The binder, a 123-residue nanobody, covers a patch of a RidA family protein from Pseudomonadota where helices meet their adjoining loops. This surface mixes small alanines, larger hydrophobic side chains and charges of both signs. The structures and outcomes described here come from a structural model, so they are plausible predictions that no experiment has checked.

Target sequence: MSNSGTPRALRGVNPADVKPGGHYSSAMIAGDFVFLSGQTPRDADRQVIGDSIEEQTHATLANVERVLAAAGAGLEDVVKVTVYLTDMTLFSRFNARYSSWFARHEPARTTVEVGLQGVLVEIDVVAYLGN

Starting nanobody sequence: ELQLVESGGGLVQAGGSLTVSCAASGFTNSINRMGWSRQAPGKERELVAMIFLSDYTKYADTVEGRFTISRDNAKNTLYLQMNSLKPEDTAMYYCVARALVPDGGRPTPEPYWGQGTQVTVSG

The two are predicted to dock like this:
Amino acid sequence: MSNSGTPRALRGVNPADVKPGGHYSSAMIAGDFVFLSGQTPRDADRQVIGDSIEEQTHATLANVERVLAAAGAGLEDVVKVTVYLTDMTLFSRFNARYSSWFARHEPARTTVEVGLQGVLVEIDVVAYLGN
Amino acid sequence: ELQLVESGGGLVQAGGSLTVSCAASGFTNSINRMGWSRQAPGKERELVAMIFLSDYTKYADTVEGRFTISRDNAKNTLYLQMNSLKPEDTAMYYCVARALVPDGGRPTPEPYWGQGTQVTVSG
């Protein structure tokens, strides 16, 4: 809970290329924490970026970073990552690409296999701004 | 340790152009975002431009369309191209980086600052 906030000081955030107060929030700020909705490897027109898990992981993490930036945060602030893979045989290749984005910072992470529509990977994160 | 050294500041006429540079050394692979802030006399420091790990960029409204941030990762160098300069752009320009560096097992994502380079726009 922010010291300057009201009892309902929750704020939805969208990337700059989405109108304020759009259809739904890409992130929610609650006190010192930022919660992201699941990001996928899609562009602003909802088209999938890349065919390989390597390309899609890059695109997904770039979208995570963009949403974090809209909330005033960066990857250095991430404390928890949840990874959704359509096929766990992709884990090693996913992990190799993921690791380059968190070279010096290893947040807690969960990776699970789930059904996904039209993409190989989806990622949400929680960031902490209280540092 | 991470060090940032700016260069390229100077005196320029209104309407002119100038590029400032920031050379980074030390723990550069821990940098997640870099940018430029400026401080005019008697004013608060203001973020001008930021570039993120993904190459996503953000600009202050007052400079968008006139300034371009870029970087050369092979040289660990950040650039700010400033076009259509106005007297209001006169300021000390600081390179800033956000990084996680080791400090005995407790990394902190603190900003690291250069010493600044002066840009003065006359006319």

Residues are numbered sequentially along each chain, without an antibody numbering scheme. At the start, the binder's CDR2 loop lays Phe52, Leu53, Ser54, Tyr56 and Lys58 across the target's helical residues Ala62, Glu65, Arg66, Ala69 and Trp101. Binder Arg33 in CDR1 and Arg98 in CDR3 form salt bridges with an acidic pair on the target, Glu76 and Asp77, while binder Asn32, Leu100 and Pro109 gather around that same glutamate. Each trial makes one or more replacements in the parent, meaning the best design so far, and is judged against it.

## Trial 1: L53F

With L53F in CDR2, predicted affinity rises. Leucine rests against target Trp101 and makes a backbone hydrogen bond to target Glu65. Phenylalanine preserves these interactions and also reaches target Leu75, so the larger, flat ring probably fills the hydrophobic space between Leu75 and Trp101 more completely. Phe53 is carried forward.

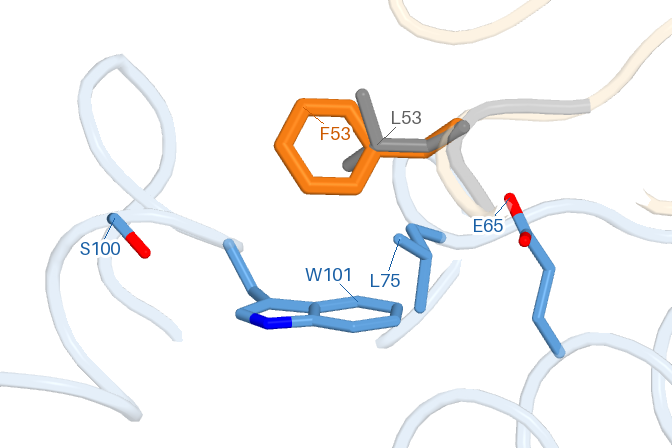
L53F, with the old side chain in gray, the new one in orange, and target Glu65, Leu75, Ser100 and Trp101 in blue. In every panel, a dashed line is a polar contact in that particular model; the description keeps to bonds found in a majority of the models.

## Trial 2: P102E

The CDR3 replacement P102E is strongly disfavored by the calculation. Neither proline nor glutamate holds a steady contact with the target here, yet the binder shifts on the surface. Proline restricts its backbone, and removing it might alter the loop's shape, but direct contacts do not explain the loss. The parent keeps Pro102.

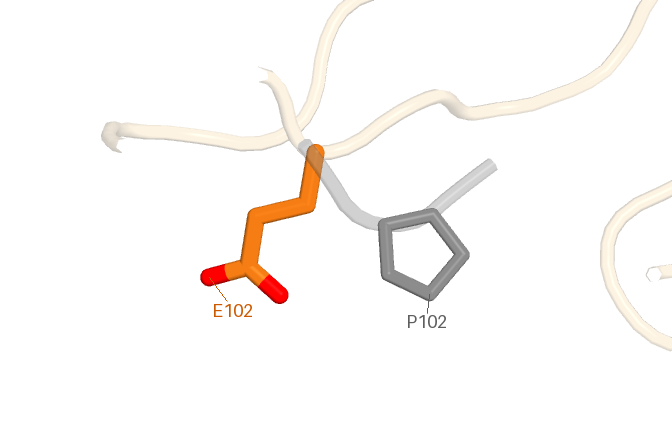
P102E, with no target residue near enough to be drawn.

## Trial 3: M34S and E110Y

Together, M34S in CDR1 and E110Y in CDR3 are predicted to boost binding. Neither position engages the target consistently, before or after, so the contacts offer no explanation. An indirect effect on how the loops sit is possible, and the gain cannot be assigned to either replacement alone. Both pass into the new parent.

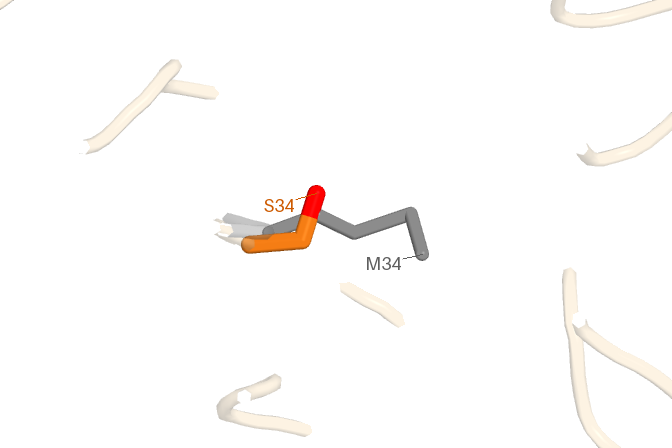
M34S, with no target residue within drawing distance.

## Trial 4: N29D, N32S and P102E

Combining N29D, N32S and P102E leaves predicted affinity about level. Binder residue 29 only grazes target Arg104, whether as asparagine or aspartate. Ser32 stays against target Glu76, as Asn32 does, and adds a hydrogen bond to it. On the other hand, Glu102 gives up the contact that Pro102 makes with target Arg104 in this parent, and binder Arg98 no longer nestles against Glu76. Small gains and losses may cancel, and none of the replacements is kept.

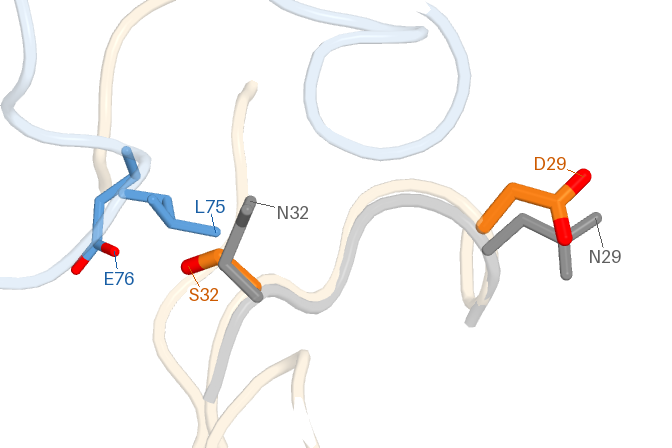
N32S and N29D, shown with target Leu75 and Glu76.

## Trial 5: F52Y and S54W

Predicted affinity falls steeply when F52Y and S54W are made in CDR2. In the parent, Phe52 lies on target Glu65 and Ala69, while Ser54 tucks against target Ala62 and Trp101 and hydrogen bonds to Glu65 through backbone and side chain.

The variant is modelled in a different pose. Tyr52 hydrogen bonds to target Asp32, and Trp54 bonds to the backbone of target Arg8 while leaning on Arg11 and Ile29. A reasonable inference is that tryptophan cannot fit where serine sits, although the tyrosine may contribute too. New contacts elsewhere need not signal an improvement, and the parent stands.

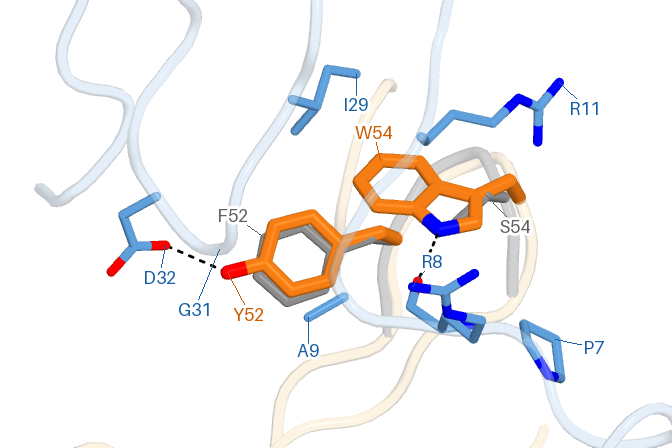
S54W and F52Y, with the old binder laid onto the new pose, near target Arg8, Arg11, Ile29 and Asp32.

## Trial 6: R33K, F53M and K58L

The variant carrying R33K, F53M and K58L underperforms in silico. Binder Arg33 touches target Ala73 and pairs with Glu76 and Asp77, whereas lysine holds on to Glu76 alone. Arginine's broad guanidinium group can span neighboring carboxylates more readily than lysine's compact amine. Met53 retains the contacts with target Glu65 and Trp101 but loses Leu75. Leu58 settles on target Ala69, which Lys58 only brushes in this parent, but that apparently does not compensate. All three are discarded.

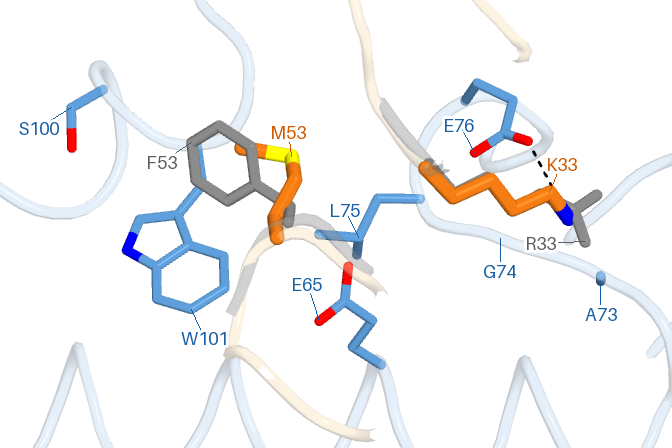
R33K and F53M among target Glu65, Ala73, Leu75, Glu76 and Trp101.

## Trial 7: R33H, F52Y and S54T

Making R33H, F52Y and S54T together is expected to hurt binding severely. The model cannot place this variant reliably, so only the old contacts guide interpretation. Histidine is shorter than arginine and mostly neutral, making it an unlikely substitute opposite target Glu76 and Asp77. Threonine adds a methyl group where Ser54 fits against the target, and tyrosine adds a hydroxyl to a ring lying on target Glu65 and Ala69. Any of these could matter, and the parent is unchanged.

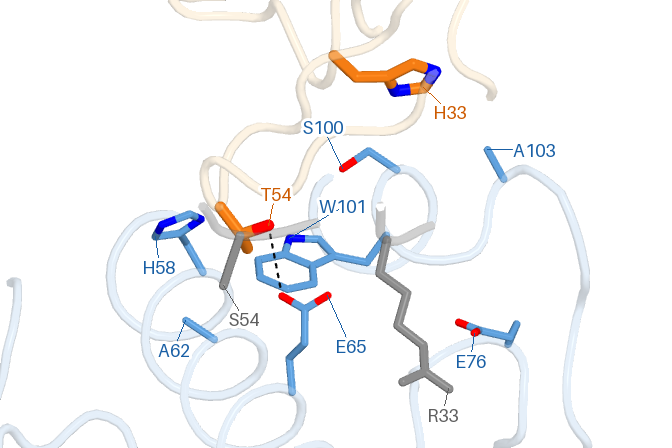
S54T and R33H, shown with target Ala62, Glu65, Glu76 and Trp101.

## Trial 8: P102E

Tried alone on the parent that now contains Ser34 and Tyr110, P102E makes essentially no difference to predicted binding. Proline rests on target Arg104, while glutamate merely skims it and forms no salt bridge despite the opposite charge. The contrast with trial 2 suggests that a replacement's effect depends on the surrounding sequence. Pro102 stays.

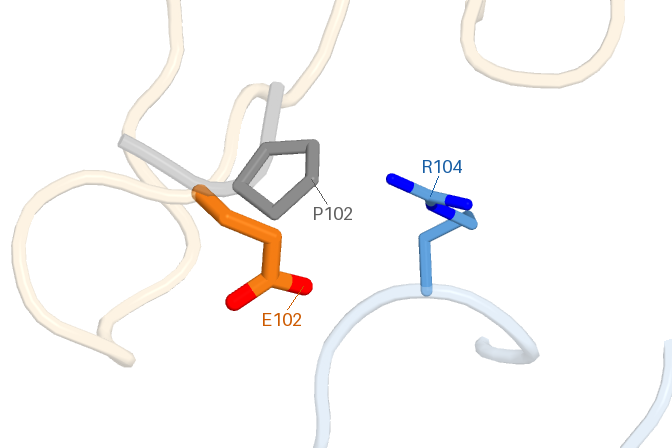
P102E beside target Arg104.

## Trial 9: F53S

F53S is predicted to diminish binding greatly. Serine keeps the backbone hydrogen bond to target Glu65 and adds one from its hydroxyl, but the ring's contacts with target Leu75 and Trp101 disappear. Since this replacement is isolated, it is good evidence that a hydrogen bond here cannot repay the loss of hydrophobic burial. The predictions place both leucine and serine below phenylalanine, which is retained.

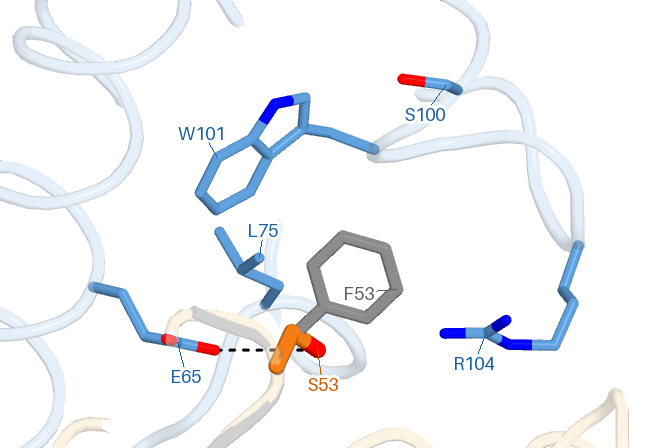
F53S with target Glu65, Leu75, Ser100, Trp101 and Arg104.

## Trial 10: K58E and P109H

The calculation disfavors the pairing of K58E and P109H. Binder residue 58 remains at the fringe of target Ala69 and Ala70 with either charge. His109 lies against target Glu76, as proline does, and gains a hydrogen bond to its backbone. However, binder Arg98 loses its close fit to Glu76 and its salt bridge to target Asp77. The cost may therefore lie in disturbing a residue that is not itself replaced. Neither change is adopted.

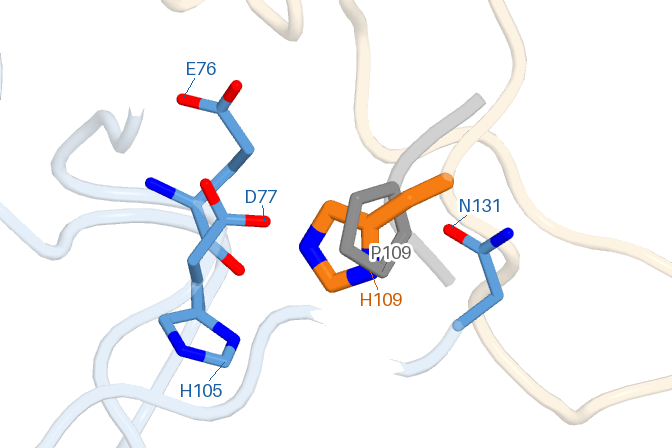
P109H near target Glu76, Asp77, His105 and Asn131.

## Trial 11: R33D, S54K and P102S

With R33D, S54K and P102S, predicted affinity falls sharply. No dependable binding arrangement emerges. Aspartate would bring a negative charge toward target Glu76 and Asp77, where arginine supplies a positive one. Lysine could in principle pair with target Glu65, but it is probably too long for the space Ser54 occupies. Ser102 also replaces the proline resting on target Arg104. These effects cannot be separated, and the parent carries on.

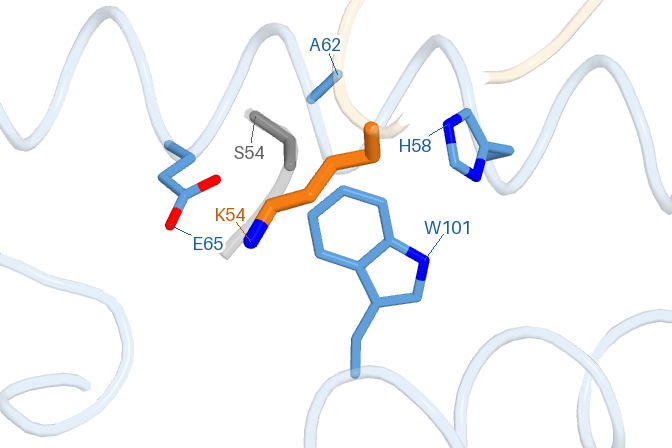
S54K with target His58, Ala62, Glu65 and Trp101.

## Trial 12: K58N

K58N performs about as well as the parent in silico. Lysine makes only glancing contact with target Ala69 and Ala70, and asparagine likewise just reaches Ala69. This position seems peripheral, with little to lose from a shorter, uncharged side chain. With no clear gain, Lys58 remains.

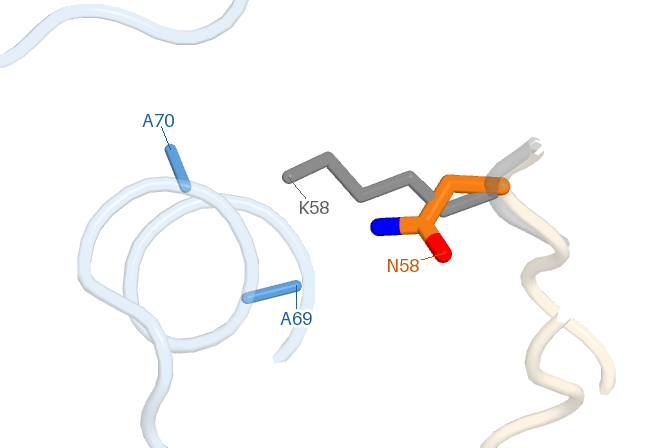
K58N next to target Ala69 and Ala70.

## Trial 13: R33L and F53W

R33L combined with F53W underperforms by a wide margin in silico. The binder's placement is too uncertain for new contacts to be read. Leucine cannot reproduce the salt bridges from Arg33 to target Glu76 and Asp77, and tryptophan needs more room than Phe53 beside target Leu75 and Trp101. Losing the charge is a plausible cause, though this trial does not isolate it. Both replacements are dropped.

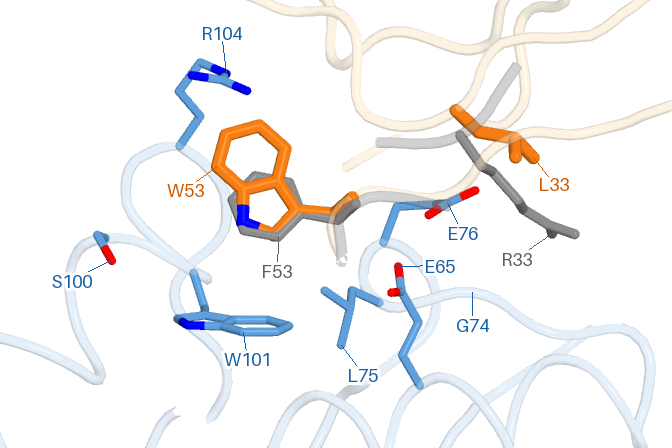
F53W and R33L, shown with target Glu65, Leu75, Glu76 and Trp101.

## Trial 14: N29D, N32Y and P111T

The set N29D, N32Y and P111T is expected to help binding. Where Asn32 touches only target Glu76, Tyr32 also lies against target Leu75 and hydrogen bonds to the backbone of target Trp101. Tyrosine suits such a mixed site because it offers a ring for nonpolar contact and a hydroxyl at its far end.

Asp29, like the asparagine before it, hardly meets target Arg104, and binder residue 111 has no lasting target contact in either form. Tyr32 is the most visible change, but no variant tests it alone. All three replacements enter the parent.

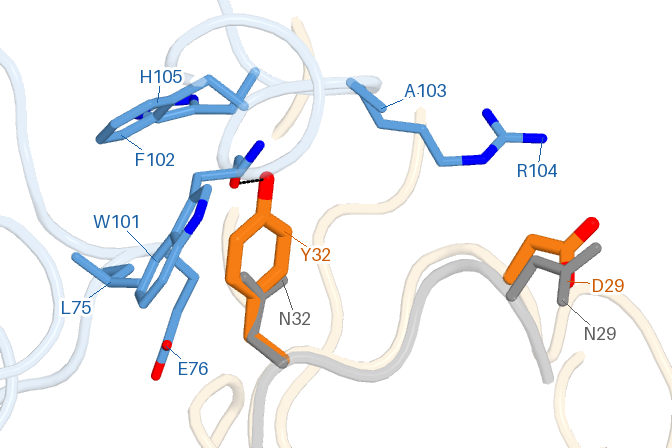
N32Y and N29D among target Leu75, Glu76, Trp101 and Arg104.

## Trial 15: R98N

R98N in CDR3 causes a large fall in predicted affinity. Arg98 forms salt bridges with target Glu76 and Asp77, and with asparagine in its place the model finds no trustworthy pose. Asparagine can hydrogen bond but lacks arginine's charge and reach. This single replacement points to Arg98 as an anchor of the interface, and the arginine is kept.

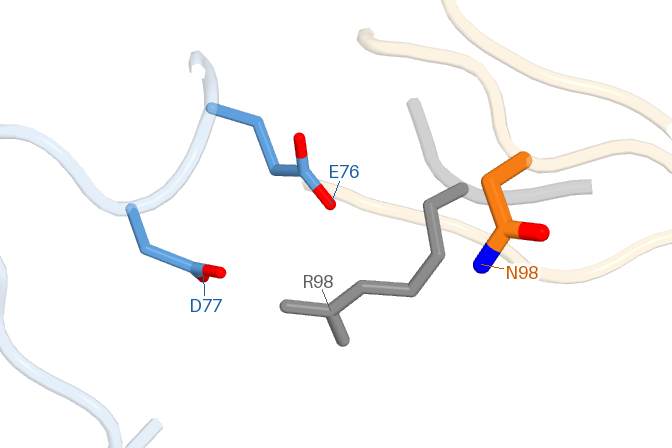
R98N opposite target Glu76 and Asp77.

## Trial 16: R33T and P109T

R33T and P109T are jointly predicted to diminish binding substantially. Thr33 manages a hydrogen bond to target Glu76, but gives up arginine's salt bridges to the acidic pair and its contact with target Ala73. Pro109 sits against target Glu76 and Asn131, whereas Thr109 scarcely reaches Glu76. Both replacements thin the interface around the same glutamate, which probably accounts for the result. Neither is carried forward.

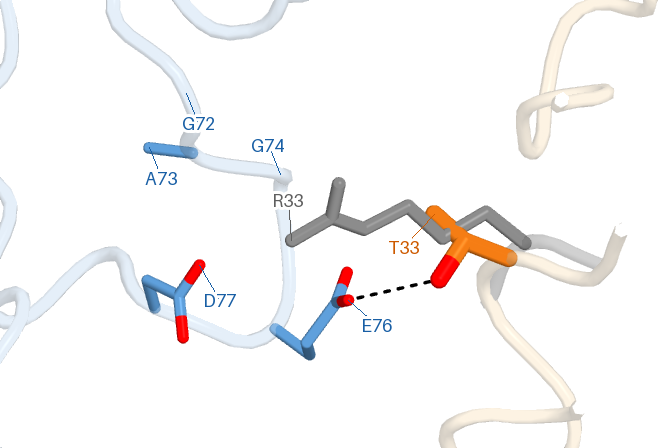
R33T with target Gly72, Ala73, Gly74, Glu76 and Asp77.

## Trial 17: F52W and F53W

The neighboring replacements F52W and F53W are disfavored by the calculation. Trp52 keeps the contacts with target Glu65 and Ala69 and adds a hydrogen bond to the backbone of target Ala73. Trp53 has the same partners as Phe53. Meanwhile, binder Tyr32 loses its hydrogen bond to the backbone of target Trp101. The bulkier rings may nudge CDR1 out of position, though either could be responsible. The parent keeps its phenylalanines.

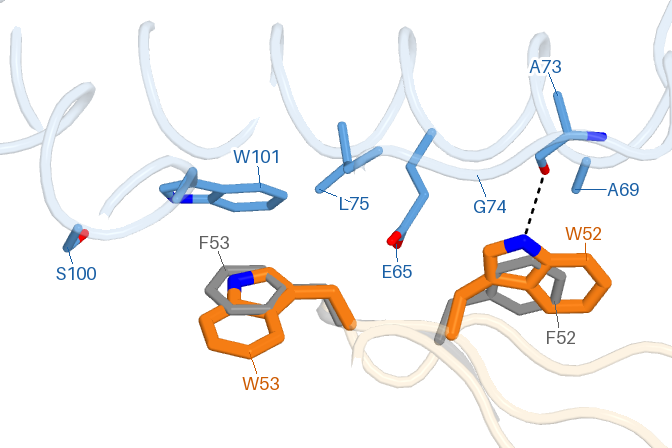
F53W and F52W near target Glu65, Ala69, Ala73, Leu75 and Trp101.

## The resulting design

The best design is the one from trial 14, which differs from the start by N29D, N32Y, M34S, L53F, E110Y and P111T. It far outperforms the starting nanobody in silico, and its interface is modelled with confidence.

Final sequence: ELQLVESGGGLVQAGGSLTVSCAASGFTDSIYRSGWSRQAPGKERELVAMIFFSDYTKYADTVEGRFTISRDNAKNTLYLQMNSLKPEDTAMYYCVARALVPDGGRPTPYTYWGQGTQVTVSG

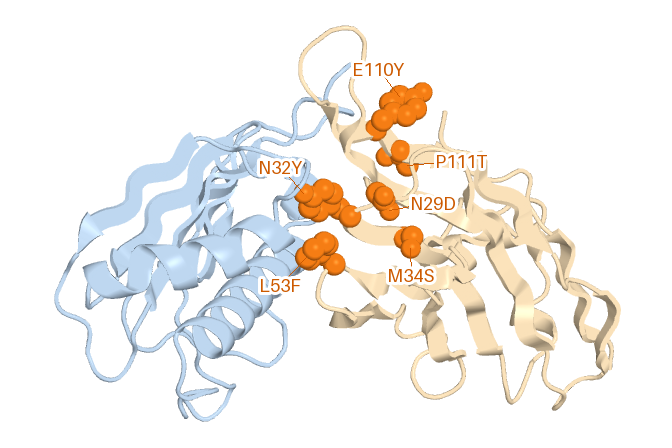
The whole final complex, with the target in pale blue, the binder in pale orange, and side chains that differ from the start as orange spheres.

## What this target wants from a binder

The predictions favor arginines at binder positions 33 and 98, each reaching across target Glu76 and Asp77. The evidence is direct for Arg98. For Arg33 it is consistent but less clean, since every replacement comes with other changes. Binder Leu100 and Pro109 complete the packing around Glu76.

Over target Leu75 and Trp101, the calculation favors phenylalanine at binder position 53. Tyrosine at position 32 adjoins the same patch as part of a favored combination. Along the helix bearing target Glu65, the preferred design keeps Phe52, the untested Tyr56, and a small, hydrogen-bonding Ser54. Binder positions 29 and 58 appear more tolerant, while Ser34 and Tyr110 are favored as a pair for reasons the contacts do not reveal.

The predictions argue against shortening the arginines or removing their charge, and against a small polar residue at position 53. More tentatively, they discourage added bulk at position 54 and paired tryptophans at 52 and 53. An extra hydrogen bond is not expected to help when it costs a salt bridge or a well-fitted hydrophobic contact.